Side-chain replacements in an antibody Fv against a bacterial adrenodoxin-like protein

The surface this Fv covers on a bacterial adrenodoxin-like protein combines a hydrophobic patch of strand residues with helices and loops rich in aspartate and glutamate. All structures here are models, and computation, not experiment, decides whether a replacement helps, hurts or leaves binding alone.

Target: MPSVTFVSQNGVEKTYEAHEGETLLTLAHRNKVDLEGACEGSLACSTCHLIIDPEWYDKVELHNELSDEENDMLDLAFGLTETSRLGCQIVVTKELDGLRVMLPSETRNVSFAEKEE

Starting Fv: VH: QVQLVESGGGVVRPGRSLRLSCAASGFTISDYSMNWVRQAPGKGLEWVAYIYHLLGSTYYRDSVKGRFTISRDDSKNTLYLQMNSLRTEDTAVYYCARVYQTGSGRREFSNALDVWGLGTTVTVSS VL: DIVMTQSPLSLSVTPGEPASISCRSSQSLEKKYRPDQLDWYLQKPGHSPQLLIYLVSNRFSGVPDRFSGSGSGTEYTLKISRVEAEDVGVYYCMQSTLVPSTFGQGTKLEIK

In silico complex, binder last:
């Protein structure tokens, strides 16, 4: 089973084993990682924002191509970085065994809550 | 005022070690990705090492990988370069440099180096 | 590694005249959804390098508007519309699209 490490902003790391074919959002929720997912992967929000370790970004992109829709939705994320992705769009496969991602410092949802449907 | 000040350079024999320090003032070092860049006498600029501020991931040029370690101490607001097994080709002025954070509301992320230190000289000779 | 090749390596310019420095990469600096990570630096004699242009064409704060950058893919150019005495030094391009980040060899600008 591929492993994924979630790094919090204070540096605490927790590693979980993923089922191949599940998204990072599903993995996070199943293990009670504090990752929001208000639109449940529908690309109608950016609350499942994760920061991909730059060492892993190209490999993640190779297996999970960034779409125009995701790219546009990422522009709404709080704390956006060069390697940001939406956790609902990243499917974990054996090629991603050892993947490291960071949780953003917080998901500011004042504007998301006002627009949440 | 934003400032970077390097220290710890010196003259050493091949095979020895030095630790360079880069003290940051006017900003919090853990908020920025940081680099070491060196310049051999009479030569151009050469990137050495990089630390990513969000995940702490480190990257090195091949010629120093396994010998040099970039790190930071957030409580001292200081970046370090530990240089082991020094070689004569490591002789250079070493600069620390900060990655520019654009204030744009769009995805225009930059890896440009907006603040440079004054440099510290490392001479490796027999 | 991406090799950055500058030309010319040395440039002697009459004050008030234009100057142009090119920078070529050994492979494309383009990535989907991302700006080209190509920057320009000036190192004045006896000083640390200073940022002039970031992301191909954006002037850094305090840089005079006589400096401009352009290019895409593998070809980039720094232009100085009217060279002044304070512009002397060595100009470097740098790519940070791929690790390791790499600089060009430098272009020395002098006043005639």
């Amino acid at each position: 089973m591929p492993s994924v490490t979630f790094v919090s902003q204070n540096g605490v790391e927790k590693t979980y084993e993923a089922h191949e074919g599940e998204t990072l959002l599903t993995l996070a929720h199943r293990n009670k990682v504090d990752l929001e997912g208000a639109c449940e992967g529908s690309l109608a929000c950016s609350t499942c924002h994760l920061i991909i370790d730059p060492e892993w970004y190209d490999k993640v992109e190779l297996h999970n191509e960034l779409s125009d829709e995701e790219n546009d939705m990422l522009d709404l994320a709080f704390g956006l970085t060069e390697t940001s992705r939406l956790g609902c769009q990243i499917v974990v496969t054996k090629e991603l065994d050892g993947l490291r991602v960071m949780l953003p410092s917080e998901t500011r949802n004042v504007s998301f809550a006002e627009k949440e449907e | 005022q934003v400032q970077l000040v390097e220290s710890g350079g010196g003259v050493v024999r091949p095979g020895r070690s030095l630790r360079l320090s880069c003290a940051a003032s006017g900003f919090t070092i853990s908020d920025y990705s940081m680099n070491w860049v060196r310049q051999a006498p009479g030569k151009g600029l050469e990137w050495v090492a990089y630390i990513y501020h969000l995940l702490g991931s480190t990257y090195y040029r091949d010629s120093v990988k396994g010998r040099f370690t970039i790190s930071r101490d957030d409580s001292k607001n200081t970046l370090y370069l530990q240089m082991n097994s020094l070689r004569t080709e490591d002789t250079a002025v070493y600069y620390c440099a900060r990655v520019y954070q654009t204030g744009s509301g769009r995805r225009e992320f930059s890896n440009a180096l907006d603040v440079w230190g004054l440099g510290t000289t490392v001479t490796v000779s027999s | 590694d991406i090799v950055m090749t500058q030309s010319p390596l040395s440039l002697s310019v009459t004050p008030g005249e234009p100057a142009s420095i090119s920078c070529r990469s050994s492979q494309s600096l383009e990535k989907k959804y991302r700006p080209d990570q190509l920057d320009w630096y000036l190192q004045k004699p006896g000083h640390s390098p200073q940022l002039l242009i970031y992301l191909v064409s954006n002037r850094f704060s305090g840089v005079p508007d006589r400096f401009s950058g352009s290019g895409s893919g593998t070809e980039y150019t720094l232009k100085i519309s009217r060279v002044e005495a304070e512009d002397v030094g060595v100009y470097y391009c740098m790519q940070s699209t791929l690790v390791p980040s790499t600089f060009g060899q430098g272009t020395k600008l002098e006043i005639k």

Numbering is sequential along each chain, not by an antibody scheme. At the start, CDR-H2 covers the strand patch and target D53 to E55, heavy F109 in CDR-H3 rests on target L80 to E82, and CDR-L1 brings a tyrosine and three basic residues to the acidic surface. Each candidate is compared with the parent, the best design so far.

1. Heavy R107E underperforms the parent in silico. This CDR-H3 arginine has no lasting target contact, yet with glutamate the Fv cannot be placed reliably. The contacts don't explain that, though reversing the charge near an acidic surface plausibly causes repulsion.

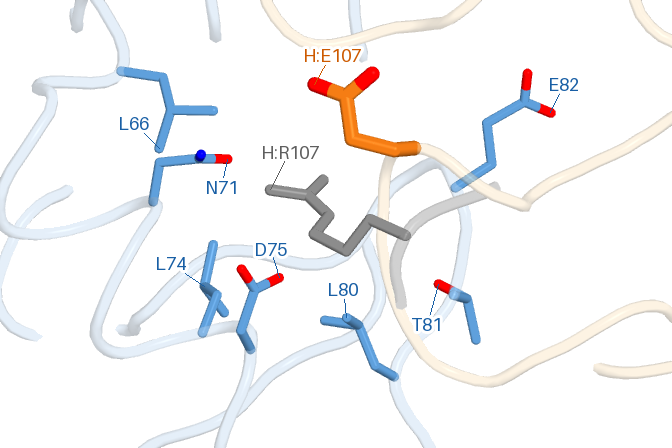
Heavy R107E near target N71, L74, D75 and E82, with the old side chain gray, the new one orange and target residues blue. Only one of the repeated predictions is pictured each time, with dashes for its possible hydrogen bonds; the description keeps to bonds found in a majority of the models.

2. Light Y33G also underperforms. The CDR-L1 tyrosine lies against target L66, S67, D68 and N71, hydrogen bonding to the D68 side chain and the backbones of L66 and D68. Glycine has neither ring nor hydroxyl, which probably explains why the modelled complex becomes uncertain.

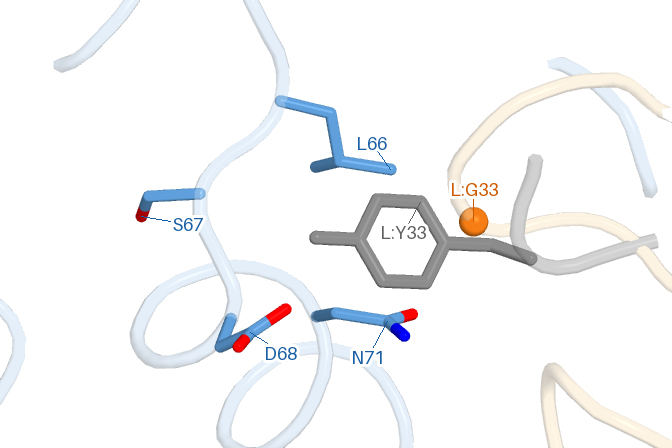
Light Y33G beside target L66, S67, D68 and N71.

3. Heavy L54D with heavy N111S underperforms by a wide margin. In the parent, heavy L54 nestles against target I51 and T81, while heavy N111 only grazes target E82. The candidate has no trustworthy binding geometry. Pushing a carboxylate against a hydrophobic patch is a likely cost, but this pair alone cannot assign blame.

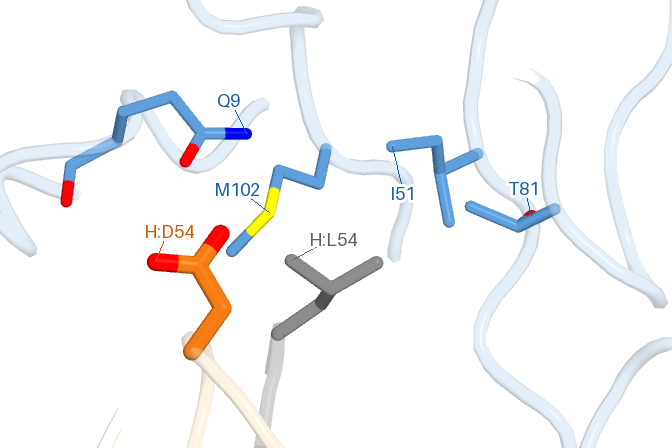
Heavy L54D, overlaid on the parent's pose, with target Q9, I51, T81 and M102.

4. Combining heavy S57Q and heavy F109N gives a candidate that greatly underperforms in silico. The serine hydrogen bonds to target D53, and the phenylalanine covers target L80, T81 and E82. Glutamine may be too long for the first job and asparagine too small and polar for the second, though the model is too uncertain to show either.

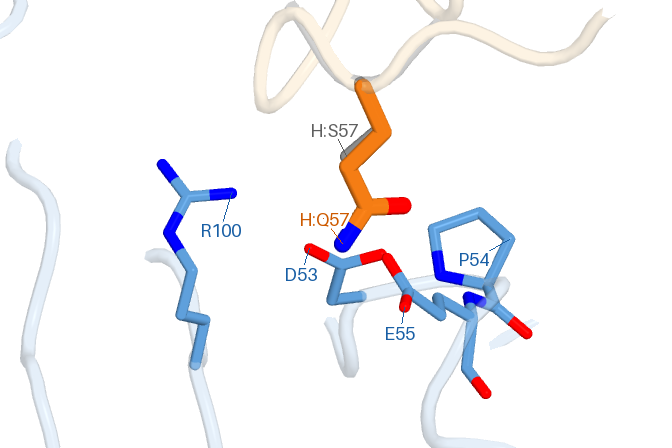
Heavy S57Q, overlaid on the parent's pose, with target D53, P54, E55 and R100.

5. Light E30L roughly ties with the parent. Neither side chain engages the target steadily, so removing this charge seems to matter little. A hydrogen bond appears elsewhere, between heavy R106 and target Y57, without evident benefit. The starting Fv remains the parent.

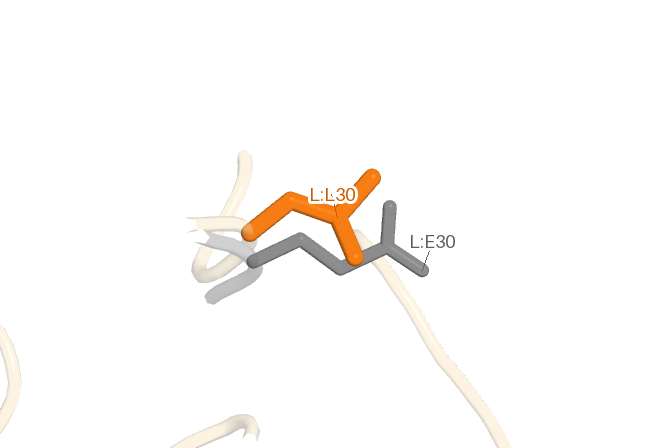
Light E30L, with no target residue close enough to draw.

6. Heavy L55M plus heavy G103S outperforms the parent in silico, and both are carried forward. The leucine touches target V7, D53 and M102; methionine gives up V7, keeps the other two and adds target R100 and V101. Its longer, flexible chain may follow that strand better. Heavy position 103 makes no stable contact before or after, so methionine is the likelier contributor, but neither replacement is tested alone.

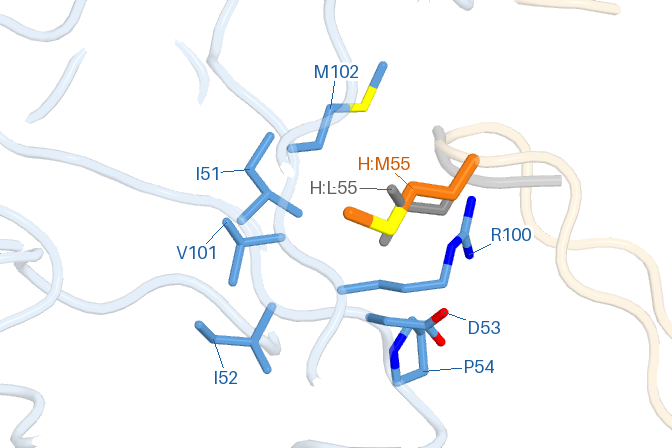
Heavy L55M among target D53, R100, V101 and M102.

7. Light E30L, now on the new parent, again comes out about level and is not kept. Both glutamate and leucine stay clear of the target, so the added hydrophobic surface apparently has nothing there to bury against.

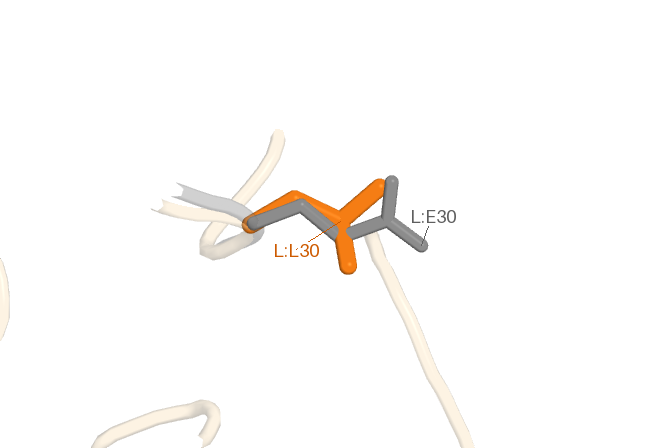
Light E30L, with no target residue within drawing range.

8. With heavy G105Y and heavy F109W, the candidate underperforms badly. The glycine just brushes target D75, and the phenylalanine sits on target L80 to E82; once both are enlarged, no dependable complex emerges. Tyrosine could crowd the target or restrict the CDR-H3 backbone, and tryptophan could be too bulky. Their effects cannot be separated.

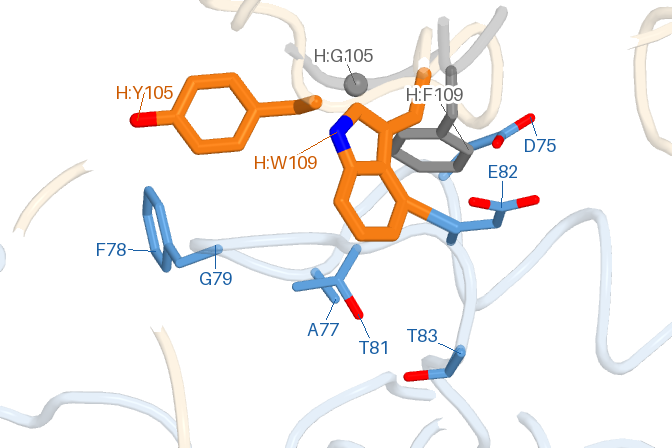
Heavy G105Y and F109W near target D75, F78, T81 and E82.

9. Light T97S performs on a par with the parent and is dropped. This CDR-L3 position has no persistent target contact with or without its methyl group. Light R34 loses a hydrogen bond to target Y57, apparently at little cost.

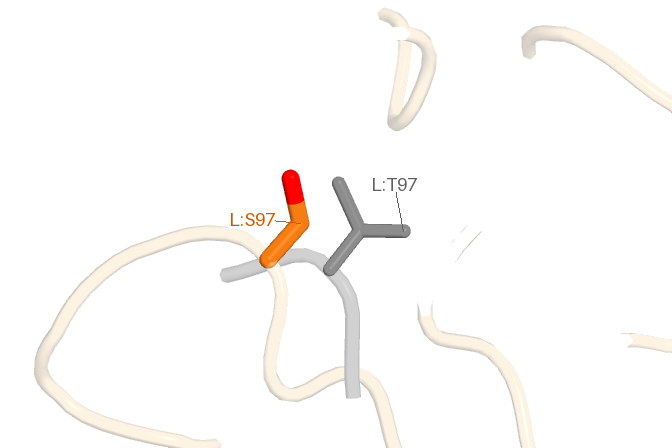
Light T97S, with no target residue near enough to show.

10. Heavy F109N alone greatly underperforms in silico. A small amide replaces the ring lying across target L80, T81 and E82, and the Fv's placement becomes unreliable. Broad nonpolar packing on this loop therefore looks important. This replacement could account for candidate 4 by itself, which leaves the effect of heavy S57Q unknown.

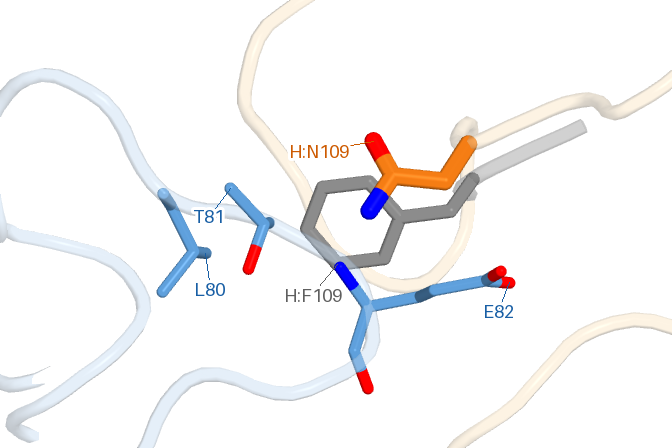
Heavy F109N against target L80, T81 and E82.

11. Heavy N111S by itself about matches the parent and is not adopted. In this parent the asparagine hydrogen bonds to target E82. Serine loses that contact, so the bond seems dispensable. Although the parents differ, this points to heavy L54D as the main problem in candidate 3.

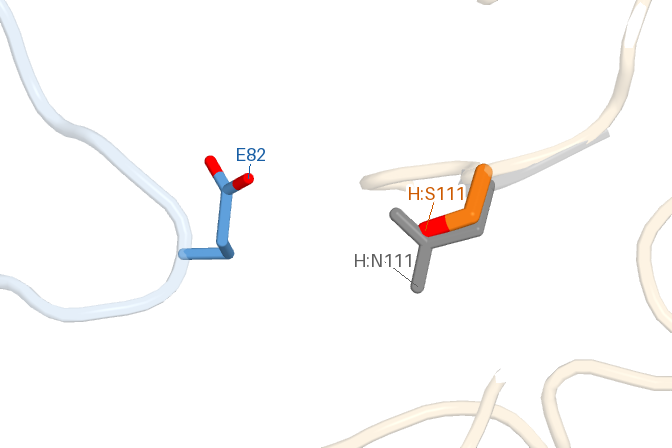
Heavy N111S beside target E82.

12. Heavy Y59M outperforms the parent by a large margin in silico and is carried forward. The tyrosine hydrogen bonds to the backbone of target E55, whereas methionine only skims target P54 and E55. Nearby, heavy M55 gains a backbone hydrogen bond to target R100, and heavy L54 loses its packing with target I51. Methionine's light contacts hardly explain so large a gain; perhaps a slimmer, flexible side chain lets CDR-H2 settle better along the strand.

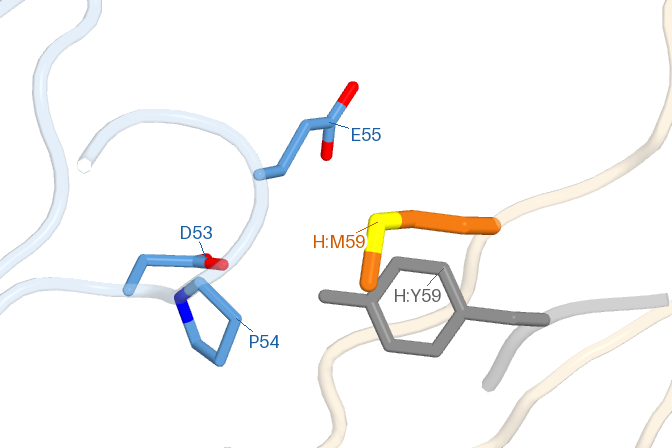
Heavy Y59M next to target D53, P54 and E55.

13. Light T97S, repeated on this parent, makes no appreciable difference and is left out. As before, neither threonine nor serine holds a contact with the target, consistent with a conservative change at an unengaged position.

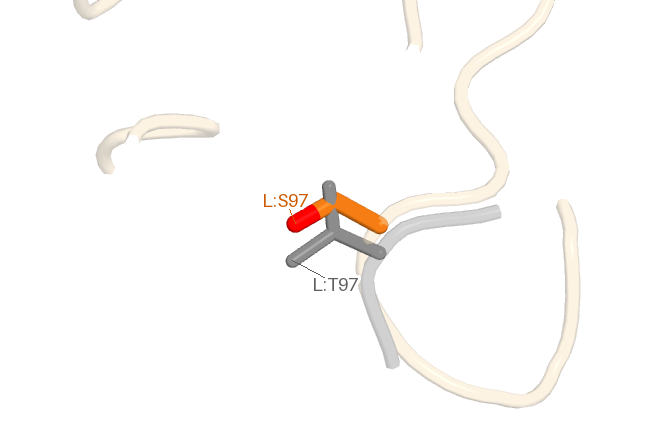
Light T97S, with no target residue close enough to appear.

14. Heavy S57D together with light Y33Q underperforms severely. The serine's hydrogen bond partner is target D53, so aspartate would put two negative charges side by side. Glutamine is unlikely to reproduce the tyrosine's packing along target L66, S67, D68 and N71 or its hydrogen bonds to D68. Either or both could be responsible, and there is no credible bound arrangement to inspect.

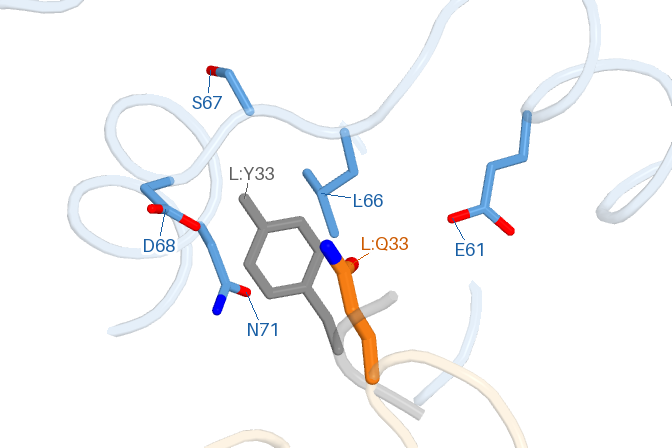
Light Y33Q near target L66, S67, D68 and N71.

15. Light P100S outperforms the parent in silico and is kept. Neither proline nor serine makes a steady target contact, but nearby light L98 now presses against target Y57 and E82, and heavy L54 regains target I51. The effect looks indirect: removing proline's backbone constraint may let CDR-L3 bring its leucine to the surface.

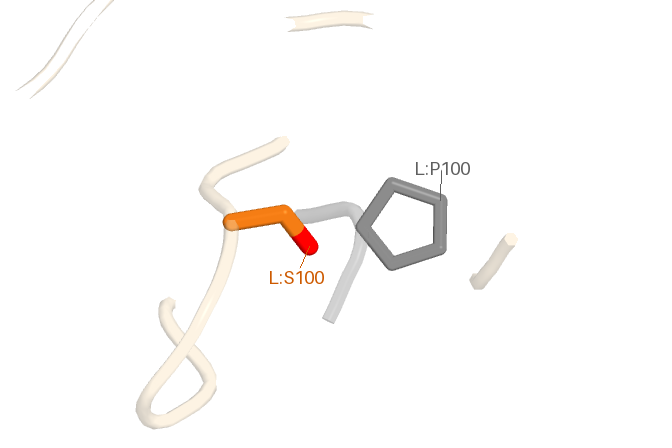
Light P100S, with no target residue in range to draw.

The best design is candidate 15, which carries heavy L55M, Y59M and G103S with light P100S, and far outperforms the starting Fv in silico.

Final Fv: VH: QVQLVESGGGVVRPGRSLRLSCAASGFTISDYSMNWVRQAPGKGLEWVAYIYHLMGSTMYRDSVKGRFTISRDDSKNTLYLQMNSLRTEDTAVYYCARVYQTSSGRREFSNALDVWGLGTTVTVSS VL: DIVMTQSPLSLSVTPGEPASISCRSSQSLEKKYRPDQLDWYLQKPGHSPQLLIYLVSNRFSGVPDRFSGSGSGTEYTLKISRVEAEDVGVYYCMQSTLVSSTFGQGTKLEIK

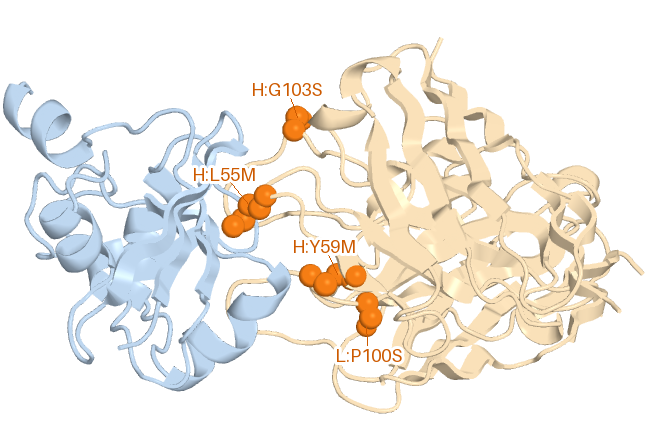
The whole final complex, with the target pale blue, the binder pale orange and side chains that differ from the start as orange spheres.

In this confidently modelled interface, the predictions favor a largely hydrophobic CDR-H2. Heavy L54 meets target I51 and M102, heavy M55 follows target R100 to M102, and heavy Y52 and M59 lie on target P54, with methionine much preferred to tyrosine at heavy 59. Small, polar heavy S57 hydrogen bonds to target D53.

They also favor keeping two aromatics, heavy F109 on target L80 to E82 and light Y33 around target D68. Serine is preferred to proline at light 100, with light L98 reaching target Y57, E82 and T83. Arginine appears to suit CDR-H3, where heavy R106 ends up in a salt bridge with target D75 and heavy R107 hydrogen bonds to target N71.

The predictions argue against shrinking either aromatic or placing an acid at heavy 107. On evidence from paired replacements only, they also disfavor acids at heavy 54 and 57 and added bulk at heavy 105 and 109. The replacements tried at light 30, light 97 and heavy 111 leave predicted binding about where it is.